# Mutating a minibinder against endoribonuclease YbeY

The target is endoribonuclease YbeY from Bacillus anthracis.

Target sequence: MSLLIDFIDETEEVKEEYVNLIREILGKAAQMEKIEDGAELSVTFVDNERIREINRDYRDKDQPTDVISFAMEEMGEGEMEIVGVEMPRMLGDLIISIPRAKEQAEEYGHSFDRELGFLALHGFLHLLGYDHMTEEDEKEMFGRQKEILEAFGLGR

Starting binder: SPIKLGGPIFLRRAKEFFENSGNIEILDFLEEEYDKAKTLKDHKKVFKLYRKYMAEVKIEKKKEAQ

Every structure and binding outcome here comes from computation rather than experiment.

## Round 1: G6R + K38W + M54L

In the binder's loops, Gly6 makes a backbone hydrogen bond to target Asp93 and Lys38 grazes target Tyr58. Met54, in helix 3, rests on target Met87.

The binder with these mutations is predicted to underperform the starting design, which remains the incumbent. It cannot be placed reliably on the target, so no new contacts explain the decline.

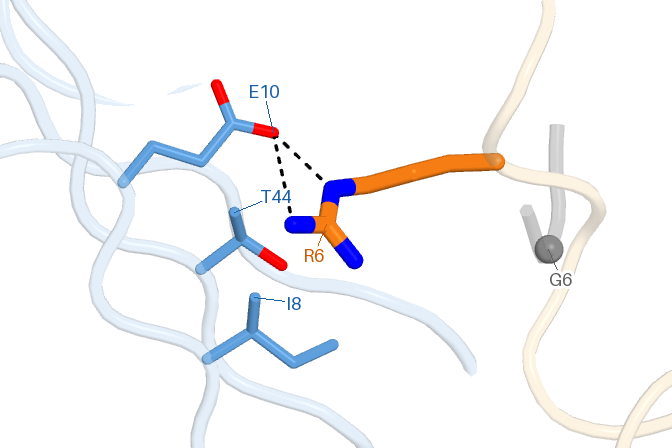
G6R near target Ile8, Glu10 and Thr44, with the old side chain gray, the new one orange and target residues blue. In every panel, a dashed line is a polar contact in that particular model; the text follows the consensus of the predictions, so the two can differ.

## Round 2: T39S + H43Y

The binder's loop residue Thr39 brushes target Tyr58, while His43, in helix 3, lightly touches target Tyr58 and Met72.

The binder bearing this pair is expected to stick better than the incumbent, and both mutations are carried forward. Ser39 remains peripheral, but Tyr43 packs against target Tyr58, and binder Lys48 gains a salt bridge to target Glu77. The larger aromatic ring plausibly closes a gap, although its effect is not isolated.

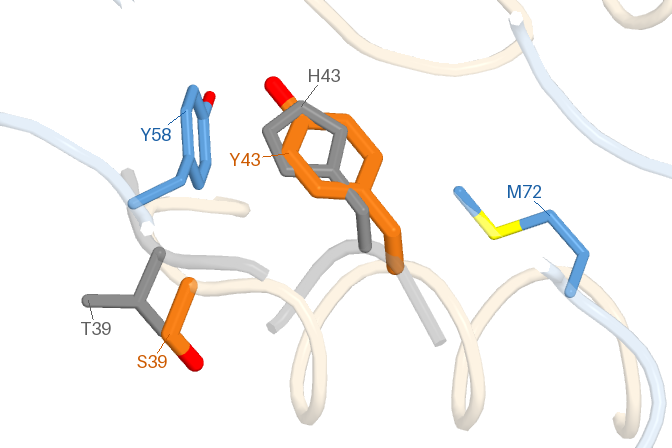
H43Y and T39S with target Tyr58 and Met72.

## Round 3: L5H + A55F

Leu5, in the binder's N-terminal loop, lies against target Tyr58 and Phe70. Ala55, in helix 3, just reaches target Met87.

Adding these mutations should make binding much weaker, and the incumbent stays. No dependable binding mode emerges. Polar histidine may suit the aromatic patch less well than leucine, or the new phenylalanine may fit poorly.

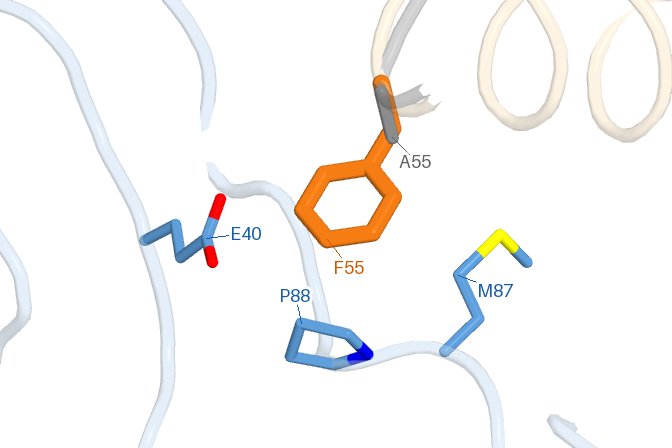
A55F near target Glu40, Met87 and Pro88.

## Round 4: G6R + R13F + F47S

Binder Gly6 hydrogen-bonds to target Asp93, Arg13 in helix 1 contacts target Glu40, and Phe47 in helix 3 leans on target Met72.

With these mutations installed, the binder is predicted to prove far inferior, and they are dropped. Its placement is uncertain. Possible costs include crowding at position 6, losing a positive charge beside a glutamate, and exchanging a broad hydrophobic ring for a small hydroxyl group.

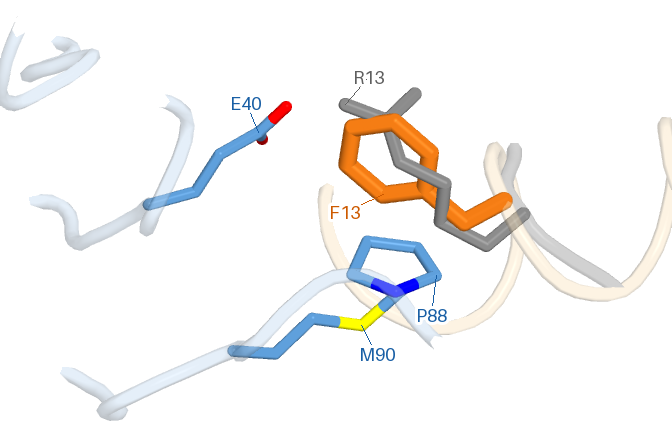
R13F near target Glu40, Pro88 and Met90.

## Round 5: I3L + K41E + R51E

The binder's loop residue Ile3 packs against target Ile54 and Tyr58, with a backbone hydrogen bond to the latter. In helix 3, Lys41 has no lasting contact and Arg51 skims target Met80 and Met87.

These changes greatly decrease the binder's computed affinity, so the incumbent stands. No trustworthy contacts are available to explain why. Leucine branches differently from isoleucine, and two charge reversals might be unwelcome near an acid-rich site.

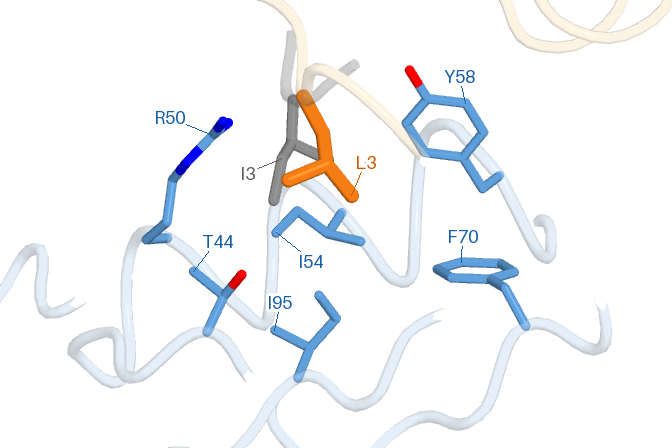
I3L among target Thr44, Arg50, Ile54, Tyr58, Phe70 and Ile95.

## Round 6: I9R + R51N + A55H

Three changes are made to the binder. Ile9, in helix 1, covers the target's strand residues Glu40, Leu41 and Ser42. In helix 3, Arg51 and Ala55 have only glancing contacts around target Met87.

The predicted outcome for binding is an improvement, giving a new incumbent. Arg9 touches target Leu4 and forms salt bridges with target Asp6 and Glu40. Asn51 hydrogen-bonds to the backbone of target Gly76, and His55 meets target Met80 and Ile82. Binder Leu5 and Lys48 gain contacts with target Met75 and Gly76, respectively, while Ile3 loses its packing against target Tyr58. Either charge pairing or fuller engagement of the target's long loop could account for the gain.

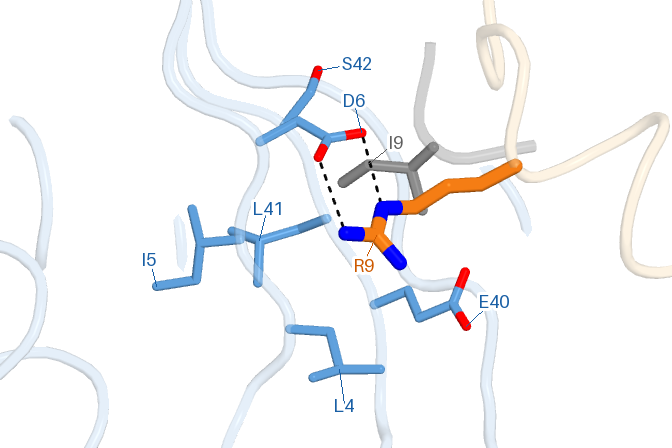
I9R with target Leu4, Asp6, Glu40, Leu41 and Ser42.

## Round 7: I3K + F17M

Binder Ile3 now rests on target Ile54 and keeps its backbone bond to target Tyr58. Phe17, in helix 1, contacts target Met87.

The binder with this pair is predicted to fall far short of the incumbent and is set aside. It finds no well-defined position. A charged lysine at a hydrophobic contact is a plausible cause, though loss of the phenylalanine ring may contribute.

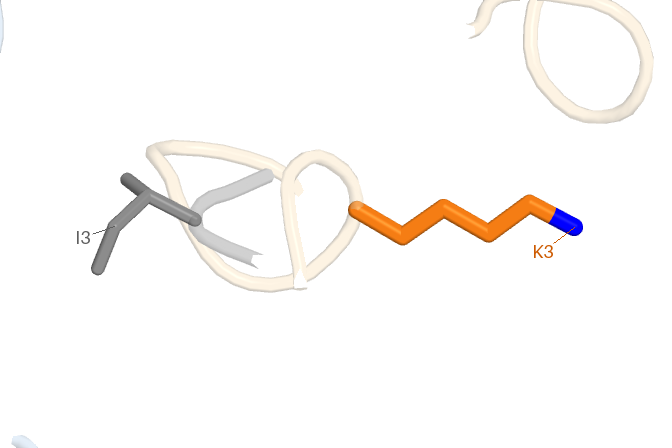
I3K, with the old binder overlaid on the new pose.

## Round 8: R9N + S39M

Binder Arg9 touches target Leu4 and pairs with target Asp6 and Glu40. The binder's loop residue Ser39 hardly reaches target Tyr58.

The binder bearing these mutations is expected to stick far worse than the incumbent, which is retained. The complex is too uncertain to interpret. Short, polar asparagine offers neither arginine's charge nor isoleucine's hydrophobic surface, which may matter, but Met39 could share responsibility.

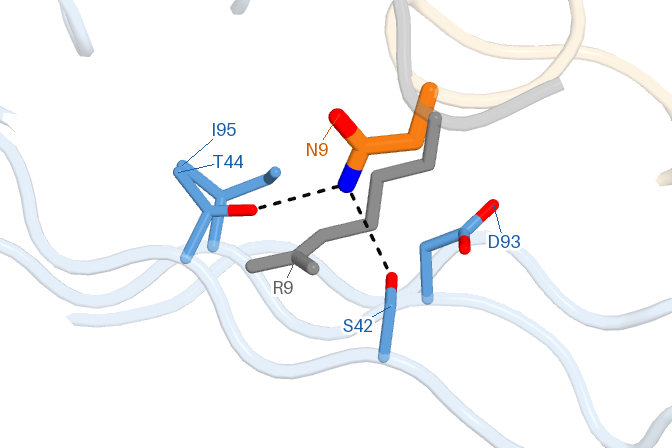
R9N near target Ser42, Thr44, Asp93 and Ile95.

## Round 9: K41E + K58Q

Both lysines belong to the binder's helix 3. Lys41 has no consistent partner, while Lys58 lies across target Ile82 and Val85.

Adding these mutations should leave binding about the same, and the incumbent is kept. Glu41 also lacks a partner, and Gln58 retains target Ile82. Binder Ser1 trades target Arg50 for Asp57 and Tyr58, while binder Tyr50 and Asn51 lose target Met90 and Gly76, respectively. Neither lysine's charge appears essential.

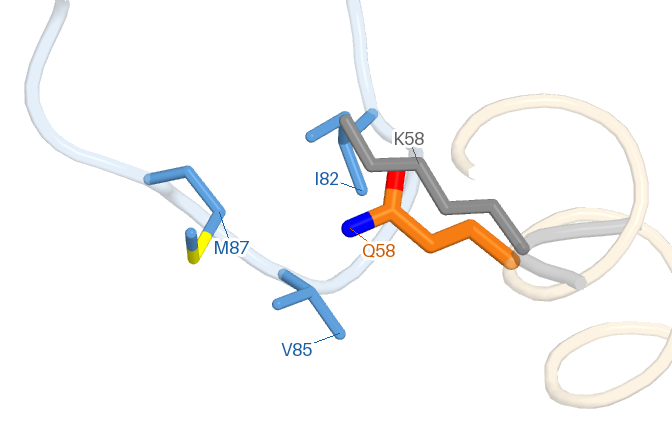
K58Q with target Ile82, Val85 and Met87.

## Round 10: N51D + H55F

Along the binder's helix 3, Asn51 hydrogen-bonds to the backbone of target Gly76, and His55 sits against target Met80 and Ile82.

With this pair installed, the binder is predicted to prove greatly inferior, and neither mutation is kept. No reliable arrangement results. Aspartate lacks asparagine's hydrogen-bond donor and brings negative charge toward an acidic loop. An acid at 51 and phenylalanine at 55 have each accompanied an earlier steep decline, so both are suspect.

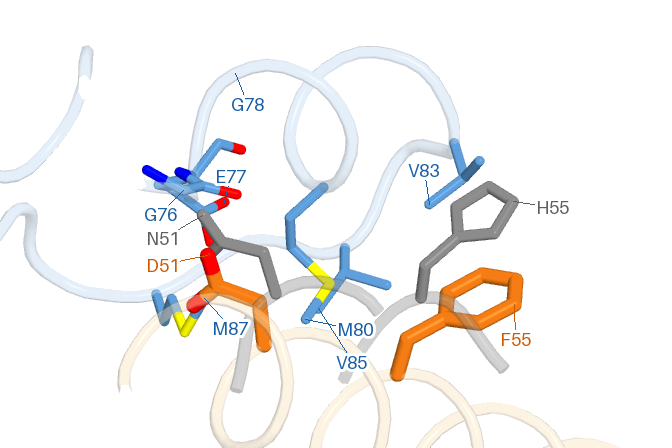
N51D and H55F with target Gly76, Glu77, Met80, Val85 and Met87.

## Round 11: G6K + R12K + K58I

Binder Gly6 bonds through its backbone to target Asp93, Arg12 in helix 1 forms a salt bridge with target Glu40, and Lys58 contacts target Ile82 and Val85.

These changes sharply decrease the binder's modelled affinity and are discarded. The new contacts cannot be assigned. Every replacement of Gly6 so far accompanies a decline, suggesting that the loop needs glycine's smallness or flexibility, although other mutations are always present.

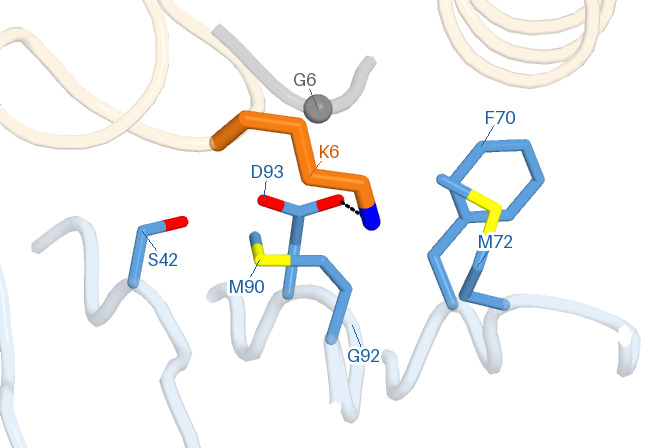
G6K among target Ser42, Phe70, Met72, Met90 and Asp93.

## Round 12: Y43L + F47V + I59Y

Three changes are made to the binder's helix 3. Tyr43 packs against target Tyr58, Phe47 covers target Met72 and Met75, and Ile59 grazes target Ile82.

The predicted outcome is a large decline in binding, leaving the incumbent in place. The docking is unresolved. Aromatic rings pack well against tyrosine and methionine, and the smaller replacements may leave gaps. That would fit the earlier result with Ser47, though Tyr59 may also contribute.

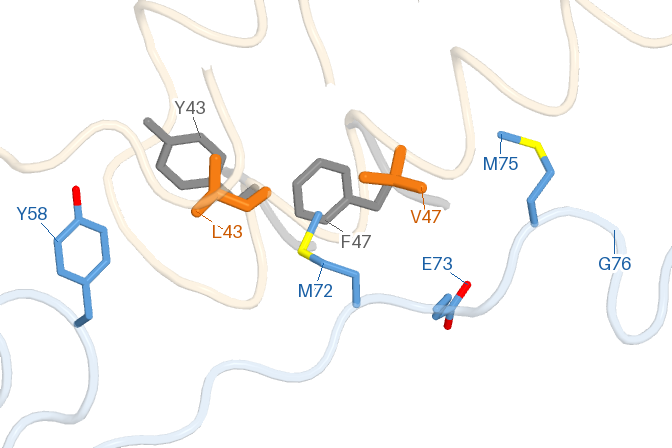
F47V and Y43L with target Tyr58, Met72 and Met75.

## Round 13: R9I + F18Y

In the binder's helix 1, Arg9 contacts target Leu4 and makes salt bridges to target Asp6 and Glu40. Phe18 has no persistent contact with the target.

The binder with these mutations is predicted to outbind the incumbent by a wide margin, and replaces it. The restored Ile9 packs against target Glu40, Leu41 and Met90, while Tyr18 stays off the interface. The binder shifts: its Ile3, Leu5 and Pro8 gain packing with target Tyr58, Asp93 and Asp6, respectively. Binder Leu5 leaves target Met75, and Arg13 loses packing against target Pro88 and Met90.

Isoleucine may seat the N-terminal segment better, though an indirect effect of Tyr18 cannot be excluded. The Arg9 salt bridges appear dispensable, hinting that the gain in round 6 owes more to positions 51 and 55.

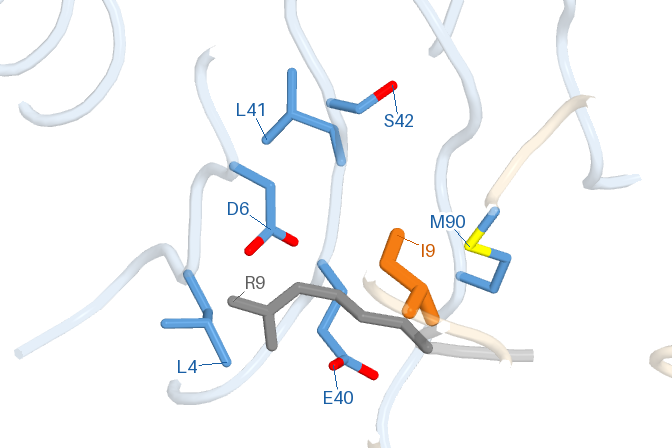
R9I with target Leu4, Asp6, Glu40, Leu41 and Met90.

## Round 14: I3F + E64K

Binder Ile3 again packs against target Ile54 and Tyr58. Glu64, near the end of helix 3, has no regular partner.

The binder bearing this pair probably sticks worse than the incumbent, according to the prediction, and is not adopted. Phe3 contacts target Thr44, Arg50, Ile54 and Ile95, keeping the backbone bond to target Tyr58 but not the packing. Lys64 remains unengaged, and binder Lys48 gains a salt bridge to target Glu77. These contacts do not readily explain a decline.

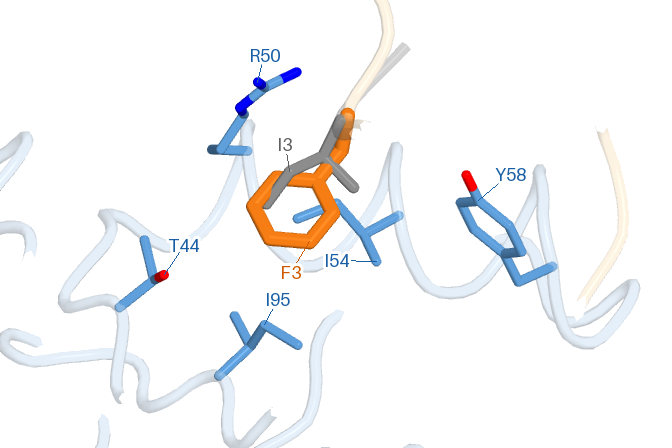
I3F among target Thr44, Arg50, Ile54, Tyr58 and Ile95.

## Round 15: K44L + I59F

In the binder's helix 3, Lys44 rests on target Met72 and Ile59 on target Val85.

Adding these mutations should make binding weaker, so the incumbent stays. Both contacts survive, and Phe59 also reaches target Ile82. Binder Phe47 gains target Met75, while binder Asn51 and His55 engage target Glu79. The added contacts leave the decline unexplained, a reminder that touching more of a target need not mean fitting it better.

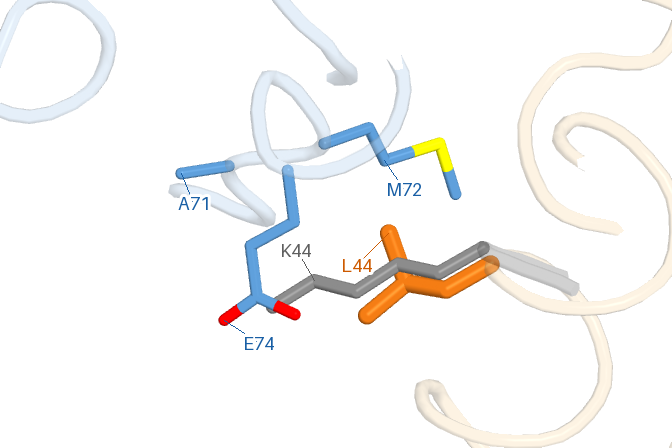
K44L with target Ala71, Met72 and Glu74.

## The resulting design: F18Y + T39S + H43Y + R51N + A55H

The best design comes from round 13 and is predicted, with a confidently modelled interface, to bind far better than the start.

Final binder: SPIKLGGPIFLRRAKEFYENSGNIEILDFLEEEYDKAKSLKDYKKVFKLYNKYMHEVKIEKKKEAQ

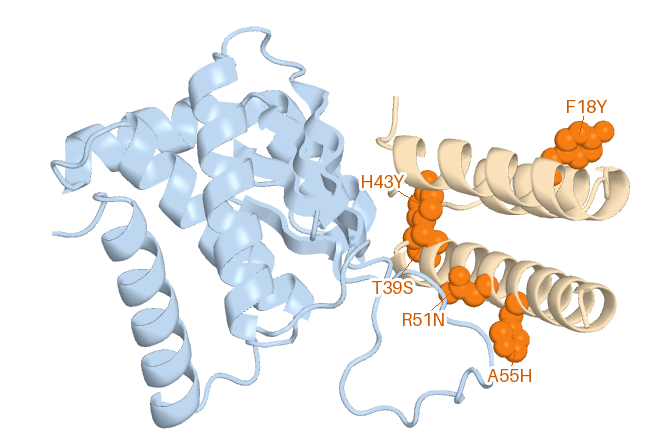
The whole final complex, with the target pale blue, the binder pale orange and side chains that differ from the start as orange spheres.

## What YbeY wants from a binder

In the binder's N-terminal loop, the predictions favor aliphatic Ile3 and Leu5 against the target's Ile54, Tyr58 and Phe70 patch, followed by Gly6 bonded to target Asp93. In helix 1 they favor hydrophobic Ile9, with Arg12 and Arg13 supplying positive charge for the target's Asp6 and Glu40 patch.

Along helix 3, they favor aromatic Tyr43 and Phe47 over target Tyr58, Met72 and Met90, then polar Asn51 and His55 beside the target loop bearing Ile82, Val85 and Met87. Binder positions 41 and 58 appear to tolerate other polar residues.

The predictions disfavor replacing binder Ile3 or Leu5, long basic residues at 6, asparagine at 9, smaller side chains at 43 and 47, acids at 51, phenylalanine at 55 and aromatics at 59. Each of these cautions is inferred from mutations made in combination.